One phenylalanine stands out on the target, a site-specific integrase from Pseudomonas: with nearby methionines, it forms a greasy patch beneath the first helix of a 70-residue minibinder. Every structure and binding outcome here is a computed prediction, not a measurement.

The target sequence is: MQPGKHSTAIYAAYFEFAFYTGMRPGEIAALRWDEVDKERRLAHVCRIVVDKVIEERTKTKSARTVMLNSRALNALRVAEEVATLRRSQKKRMQRDSPYIFPPTRISEYLQQASLTDKFFKVAVEDLGLRGRRQYNCRHTYATMCLMAGMNPAFIANQLGHSVQMLLSTYAKWINSSTDWGELDKLETKLIGTKLVRPESSPL

The binder starts as: MSRSEAEKQLEEITDMRAVRRRHRENKRAIRRSRSLSPEEKRREIEGLERMHRIILAFMRAYSRARRAAR

A model of the two together, with the target as the first chain:
């Protein structure tokens, strides 16, 4: 593997992880191996890449713990396989990047989300989703979770949103979904009101 | 939500068969609704179909990107 060549496998793993966690692009770029507990299926999101630089979020309201499903874990396994391959191709002992998704052998982390946008845009355009960006993975993740009838407070935490922001953005889907929610809306206890239709807007 | 419930629900969105089953169940619930007018049911079904196509398109885009891993 040439040192400066971008890894398609890392980009594919990055997108699988984004699609199944709903994390922001910069949060994924800044995620480290020591922040993931594969046995407990948790990721501690406490860093973000902004303008090519890592910013710490520890002990702020923006840090959170994200639960990982089997597809998110599969993405981590693929990223680990790439890291192992990179190690096996060195003649001398070298330290691994502490970050999960380094785009090349010489770059420790993805400094610009725009690089992954270009890769993703080509794949999306072949399917007729013109103008879509990788942050749409978050939107799709949120929509899948809401349509599956998941708890809005839990979804908001996964995304790093307040419950208010989630509800104002996606209220339509919360109130129109699923047979198990029609008679006894448990979400009324969570949001403090009974919602009949998503026609209301919190303007 | 218990941790066990959250893990189960998060796993359901990784399985194409479960995603398709949930889509059918959501459409069925709309059709059986007693609080929605026929026009409201059509709009909700149309919205569900649009979102389902978007979800499938993103899943295919990911698969394409994975196959292009060289």
């Amino acid at each position: 593997m040439q040192p400066g060549k971008h890894s398609t496998a890392i980009y594919a793993a990055y997108f699988e992880f984004a699609f199944y966690t709903g994390m922001r692009p910069g949060e994924i770029a800044a995620l480290r191996w020591d922040e993931v507990d594969k046995e407990r299926r948790l990721a501690h999101v406490c860093r973000i890449v902004v303008d090519k630089v890592i910013e710490e979020r520890t002990k702020t309201k923006s840090a959170r713990t994200v639960m990982l499903n089997s597809r998110a874990l599969n993405a981590l396994r693929v990223a680990e396989e790439v890291a192992t391959l990179r190690r096996s191709q060195k003649k001398r002992m070298q330290r691994d990047s502490p970050y999960i998704f380094p785009p090349t052998r010489i770059s420790e982390y993805l400094q610009q989300a725009s690089l992954t946008d270009k890769f993703f845009k080509v794949a999306v355009e072949d399917l007729g989703l013109r103008g879509r960006r990788q942050y749409n993975c978050r939107h799709t993740y949120a929509t899948m979770c809401l349509m599956a009838g998941m708890n809005p407070a839990f979804i908001a935490n996964q995304l790093g949103h307040s419950v208010q922001m989630l509800l104002s953005t996606y209220a339509k889907w919360i109130n129109s979904s699923t047979d198990w929610g029609e008679l006894d809306k448990l979400e009324t206890k969570l949001i403090g009101t009974k919602l009949v239709r998503p026609e209301s807007s919190p303007l | 939500m218990s941790r066990s419930e959250a893990e189960k629900q998060l796993e359901e969105i990784t399985d194409m068969r479960a995603v398709r089953r949930r889509h059918r169940e959501n459409k069925r619930a709309i059709r059986r609704s007693r609080s929605l007018s026929p026009e409201e049911k059509r709009r909700e079904i149309e919205g569900l179909e649009r979102m389902h196509r978007i979800i499938l398109a993103f899943m295919r885009a990911y698969s394409r990107a994975r196959r292009a891993a060289r």

That phenylalanine is target Phe154, and its companions are Met67 and Met150. The binder's second helix meets target Met147, while its third runs across target Phe19 and Phe120.

Problem: What does R3W+R60Y+A69N do to the starting design?

Solution: Predicted binding is about unchanged, and the starting design stays. Originally, binder Arg3 hydrogen-bonds to the backbone of target Arg40 and leans on Met67, binder Arg60 grazes target Leu127, and binder Ala69 rests against target Thr8 and Ala9. The mutant cannot be placed reliably, so its contacts offer no explanation.

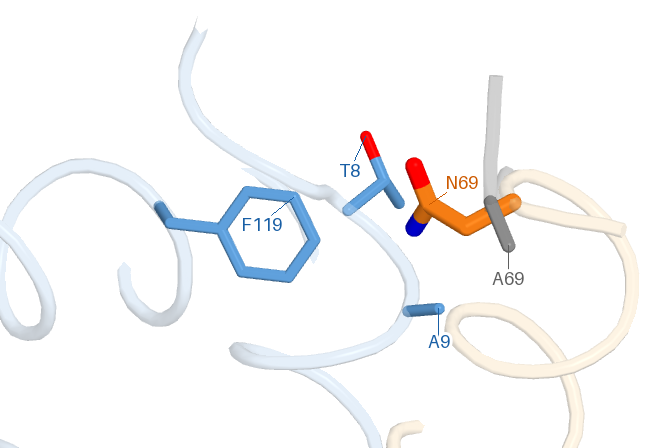
A69N is overlaid on the earlier pose, with the old side chain gray, the new one orange, and target Thr8, Ala9 and Phe119 blue. Dashes in these pictures mark polar contacts in a single prediction; some don't hold up in repeat predictions, and the text doesn't count them.

Problem: How does I55Q+A61M, in the third helix, fare?

Solution: This mutant is less likely to bind, by the model. Binder Ile55 sits against target Thr140 and Met144, and binder Ala61 against target Ala123 and Val124. Glutamine may be too polar for the first spot, or methionine awkward in the second, but the new arrangement is uncertain and neither can be singled out.

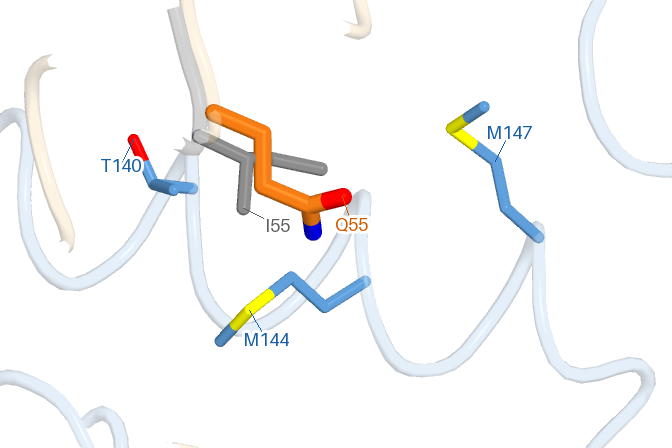
I55Q is superimposed on the earlier pose beside target Thr140, Met144 and Met147.

Problem: What happens when R66Q removes a positive charge from the third helix?

Solution: Predicted affinity is lower. Binder Arg66 touches target Ala12 but lies near the like charge of target Arg71. Relieving that repulsion sounds attractive, yet the mutant has no dependable placement, and the loss remains unexplained.

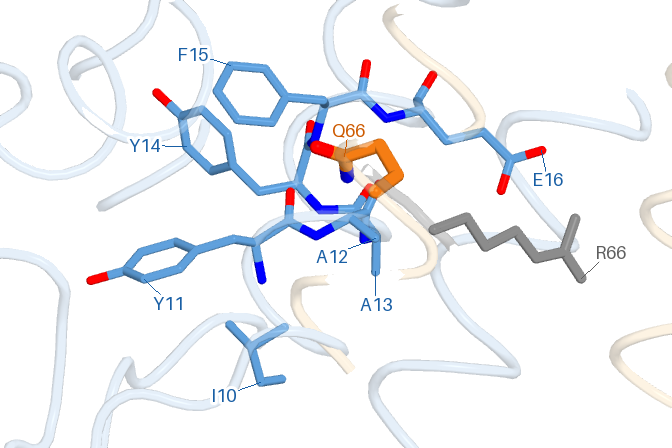
R66Q is laid onto the earlier pose near target Ala12, Phe15 and Glu16.

Problem: Does M1Q, at the very tip of the binder, matter?

Solution: The substitution is predicted to be harmful. Binder Met1 nestles against target Met150, Asn151 and Phe154. Where glutamine would sit is unclear, but its polar amide plausibly suits this greasy patch less well.

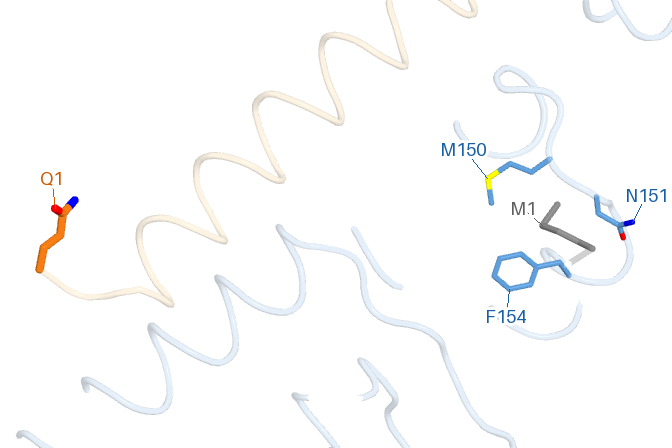
M1Q appears on the earlier pose with target Met150, Asn151 and Phe154.

Problem: What follows when M51E puts an acid into the third helix?

Solution: Predicted binding is greatly improved, making this the best design so far. Binder Met51 lies against target Thr143, Met147 and Trp173. Glu51 keeps the tryptophan contact and forms a hydrogen bond to target His139. The inference is that this spot, despite its hydrophobic residues, welcomes a polar partner.

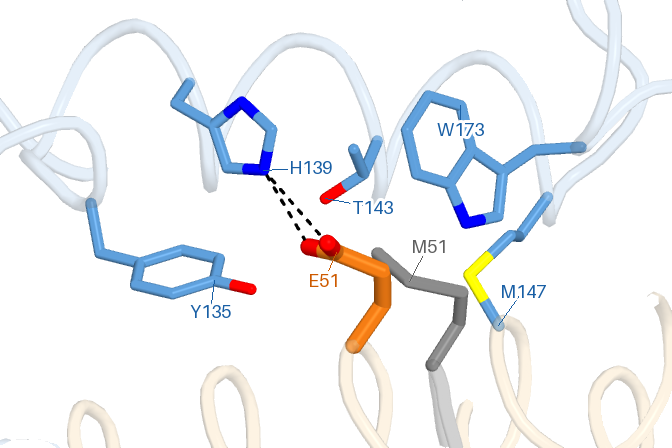
M51E is shown among target Tyr135, His139, Thr143, Met147 and Trp173.

Problem: With binder Glu51 carried forward, what does E11D do in the first helix?

Solution: It is predicted to diminish binding. Both acids form a salt bridge with target Arg41 and hydrogen-bond to the side chain and backbone of target Ser70. The shorter aspartate, however, loses glutamate's packing against target Asn69 and Ser70, suggesting that reach matters as well as charge.

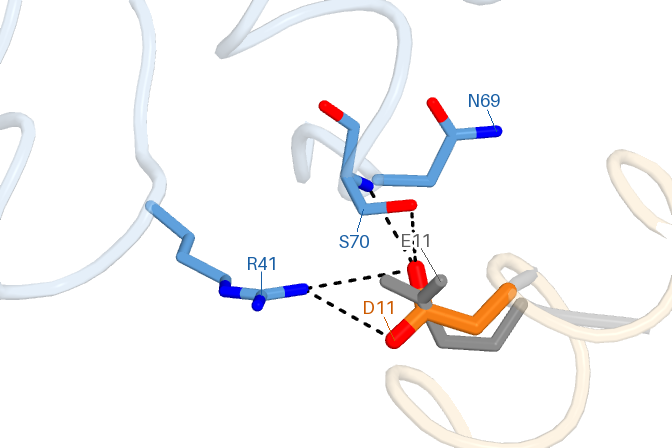
E11D is shown with target Arg41, Asn69 and Ser70.

Problem: How does the third helix respond to A61L?

Solution: Predicted affinity is higher, and the substitution is kept. Binder Ala61 by now only brushes target Phe119 and Ala123, and leucine merely brushes Ala123. The binder shifts, bringing its Arg50 onto target Leu129, while its Arg3 leaves target Met67 and its Phe58 leaves target Thr140. The local contacts do not explain the gain, which may come from this repositioning.

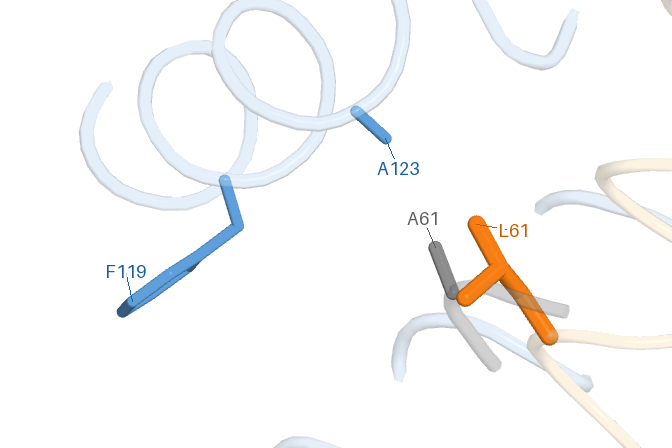
A61L appears beside target Phe119 and Ala123.

Problem: And the same exchange one turn along, A65L?

Solution: Predicted binding is essentially unchanged, so the mutant is set aside. Binder Ala65 skims target Ala12, whereas Leu65 settles on target Phe119. As the binder moves, its Phe58 and Leu61 gain packing, but its Arg50 and Ile54 leave target Leu129 and its Ala57 leaves target Leu127. The gains and losses may cancel.

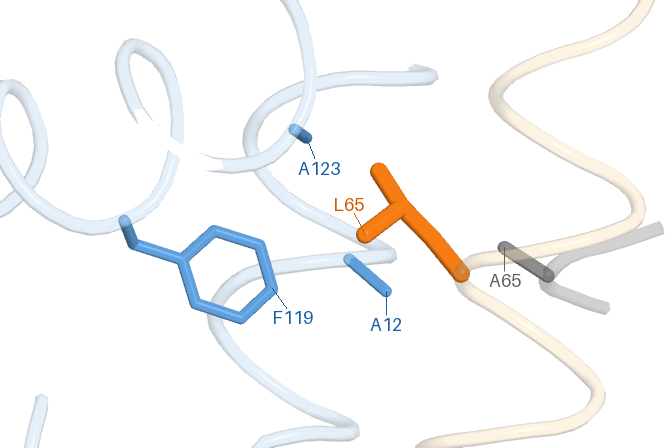
A65L is drawn with target Ala12, Phe119 and Ala123.

Problem: What comes of Q9L+F58M+A65L?

Solution: By the model, this mutant is more likely to bind, and it becomes the best design so far. In the first helix, Leu9 meets target Met150 as glutamine did, but with a nonpolar surface. Binder Met58 keeps target Phe19 while giving up Phe120 and Ala123, which binder Leu61 and Leu65 respectively take over in a shifted pose. Binder Tyr62 also reaches target Cys137. A flexible methionine may let the helix reseat, though no single substitution can claim the credit.

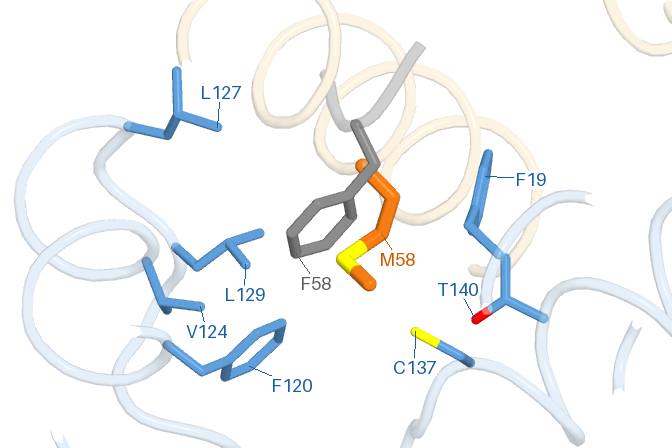
F58M is shown with target residues including Phe19, Phe120, Cys137 and Thr140.

Problem: What does A69N do alone in this design?

Solution: Predicted binding is sharply reduced. Binder Ala69 fits against target Thr8 and Ala9, and the mutant finds no convincing pose. Asparagine is larger, more polar and less suited to a helix, which may spoil that fit. The first mutant carries it without a net penalty, so its cost appears to depend on the surrounding design.

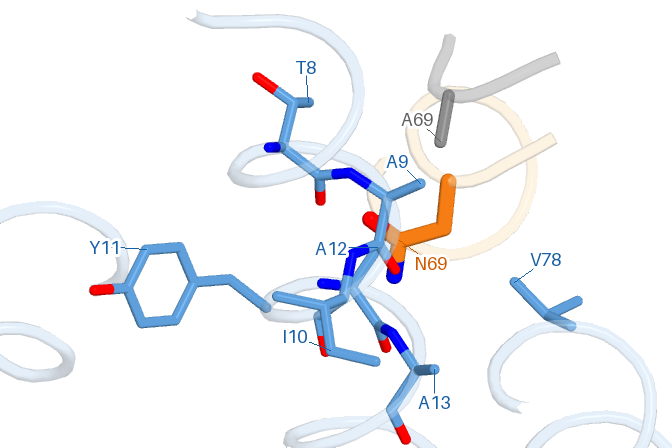
A69N is overlaid on the earlier pose near target Thr8, Ala9, Ala12 and Val78.

Problem: Where does N26E+R50M, spanning the second and third helices, lead?

Solution: The pair is predicted to be very harmful. Binder Asn26 hydrogen-bonds to the backbone of target Met147, whereas Glu26 only grazes Met147 and Lys189. Binder Arg50 has no steady partner at this stage, and Met50 scarcely reaches target Arg132. Elsewhere the first helix gains some packing and the third loses some. Glutamate's inability to donate a hydrogen bond is a plausible cause, but the substitutions are not tested separately.

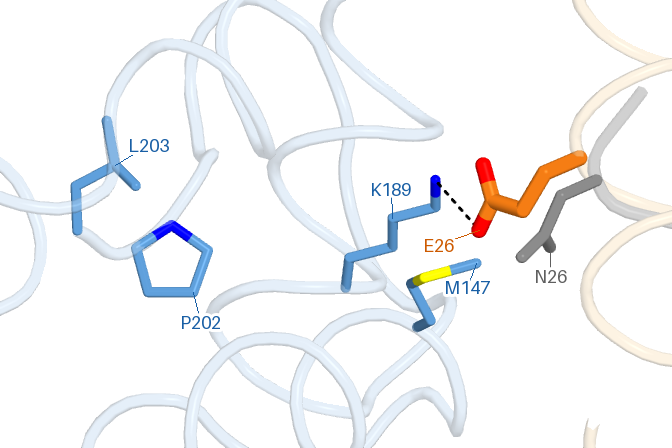
N26E is shown with target Met147, Lys189, Pro202 and Leu203.

Problem: What is the effect of A57Y+R66Q, both in the third helix?

Solution: Together they are predicted to boost binding, and both are carried forward. Binder Ala57 has no lasting contact, but Tyr57 lies along target Arg132, Arg133 and Tyr135 and hydrogen-bonds to the Arg133 backbone. At binder position 66, a salt bridge with target Glu16 gives way to a hydrogen bond and packing against Glu16 and Ala12, and the like charge near target Arg71 disappears. Since R66Q alone sets the starting design back, either tyrosine supplies the gain or glutamine suits this later setting better.

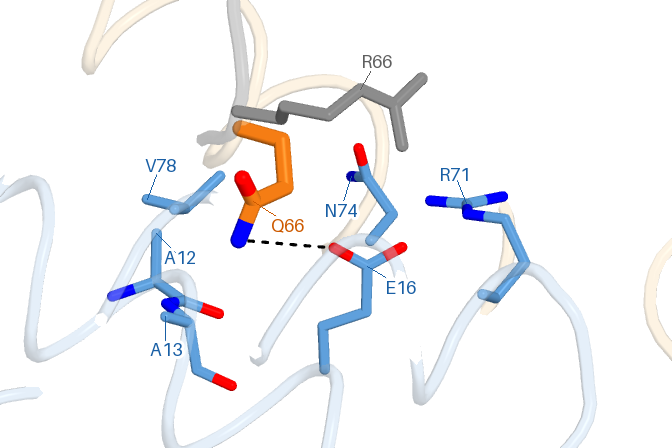
R66Q appears among target residues including Ala12, Glu16 and Arg71.

Problem: How does R3P+E51M+A69P compare with the best design so far?

Solution: Its predicted affinity is far lower. Neither proline holds a steady contact, so the bond to target Arg40 and the packing on target Thr8 and Ala9 vanish from those positions. Binder Glu51 sits against target Thr143, but Met51 lands on target Ala12, Phe15 and Phe120, a different patch that implies a substantial move. Losing the acid or disturbing a helix with proline could each contribute.

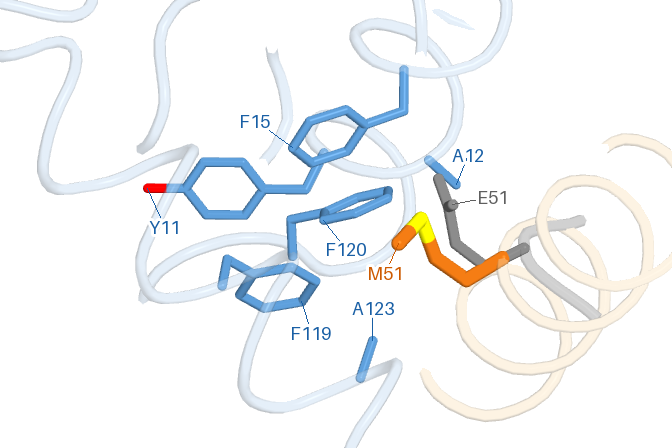
E51M is shown with the old binder laid onto the new pose, near target Ala12, Phe15 and Phe120.

Problem: What about R3P by itself?

Solution: It is predicted to be harmless, though it offers no advantage and is not kept. Binder Pro3 forfeits the hydrogen bond to the target Arg40 backbone and just brushes Met67, while binder Tyr57 slips off target Arg132. That bond seems dispensable, which points to E51M, A69P or the combination as the source of the previous loss.

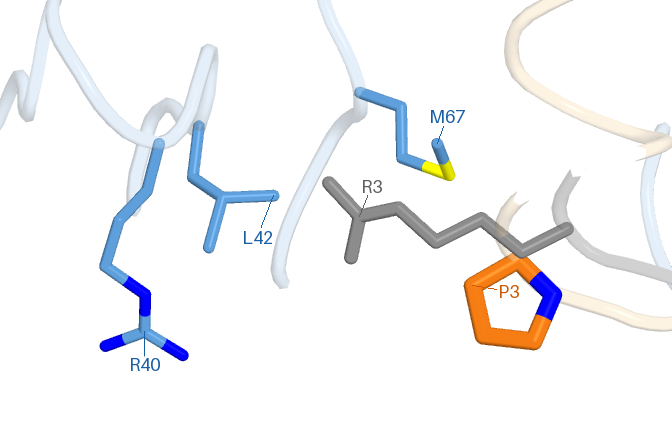
R3P is drawn beside target Arg40, Leu42 and Met67.

Problem: What does R64W bring to the third helix?

Solution: The model finds the mutant about as likely to bind, so arginine stays. Either side chain rests on target Leu129. Binder Met58 and Leu61 pick up target Gln134, and binder Leu65 trades target Ala123 for Leu129, but packing is lost at target Arg132 and Cys137. The larger ring seems only to redistribute contacts.

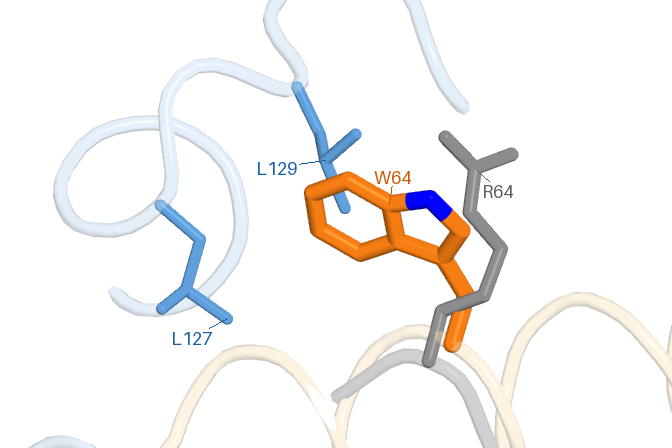
R64W is shown next to target Leu127 and Leu129.

The best design overall carries Q9L+M51E+A57Y+F58M+A61L+A65L+R66Q. Its interface is confidently modelled, and its predicted binding is far better than at the start.

Its sequence is: MSRSEAEKLLEEITDMRAVRRRHRENKRAIRRSRSLSPEEKRREIEGLEREHRIILYMMRLYSRLQRAAR

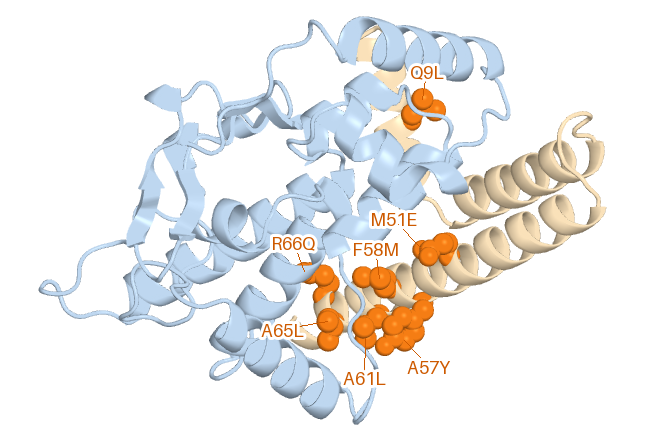
The final complex shows the target in pale blue and the binder in pale orange, with side chains that differ from the start as orange spheres.

What, then, does this target want? Near the binder's beginning, the predictions favor nonpolar side chains at positions 1, 6, 9, 10 and 13, covering the patch around target Met67, Met150 and Phe154. They also favor a full-length Glu11 facing target Arg41 and Ser70, and retaining binder Asn26 beside the backbone of target Met147.

In the third helix, the clearest preference is glutamate over methionine at position 51, although its hydrogen bond to target His139 does not persist in the final model. Binder Met58, Met59, Leu61, Tyr62 and Leu65 supply hydrophobic cover around target Phe19, Phe120 and Ala123, while binder Tyr57 and Gln66 offer hydrogen bonds to target Arg133 and Glu16. The substitutions at 9, 57, 58, 65 and 66 are supported only in combination.

The predictions argue against glutamine at binder position 1, a shorter acid at 11, and asparagine in place of the small Ala69 in the later design, as well as the pairs I55Q+A61M and N26E+R50M. Positions 3 and 64 appear tolerant of the changes tried.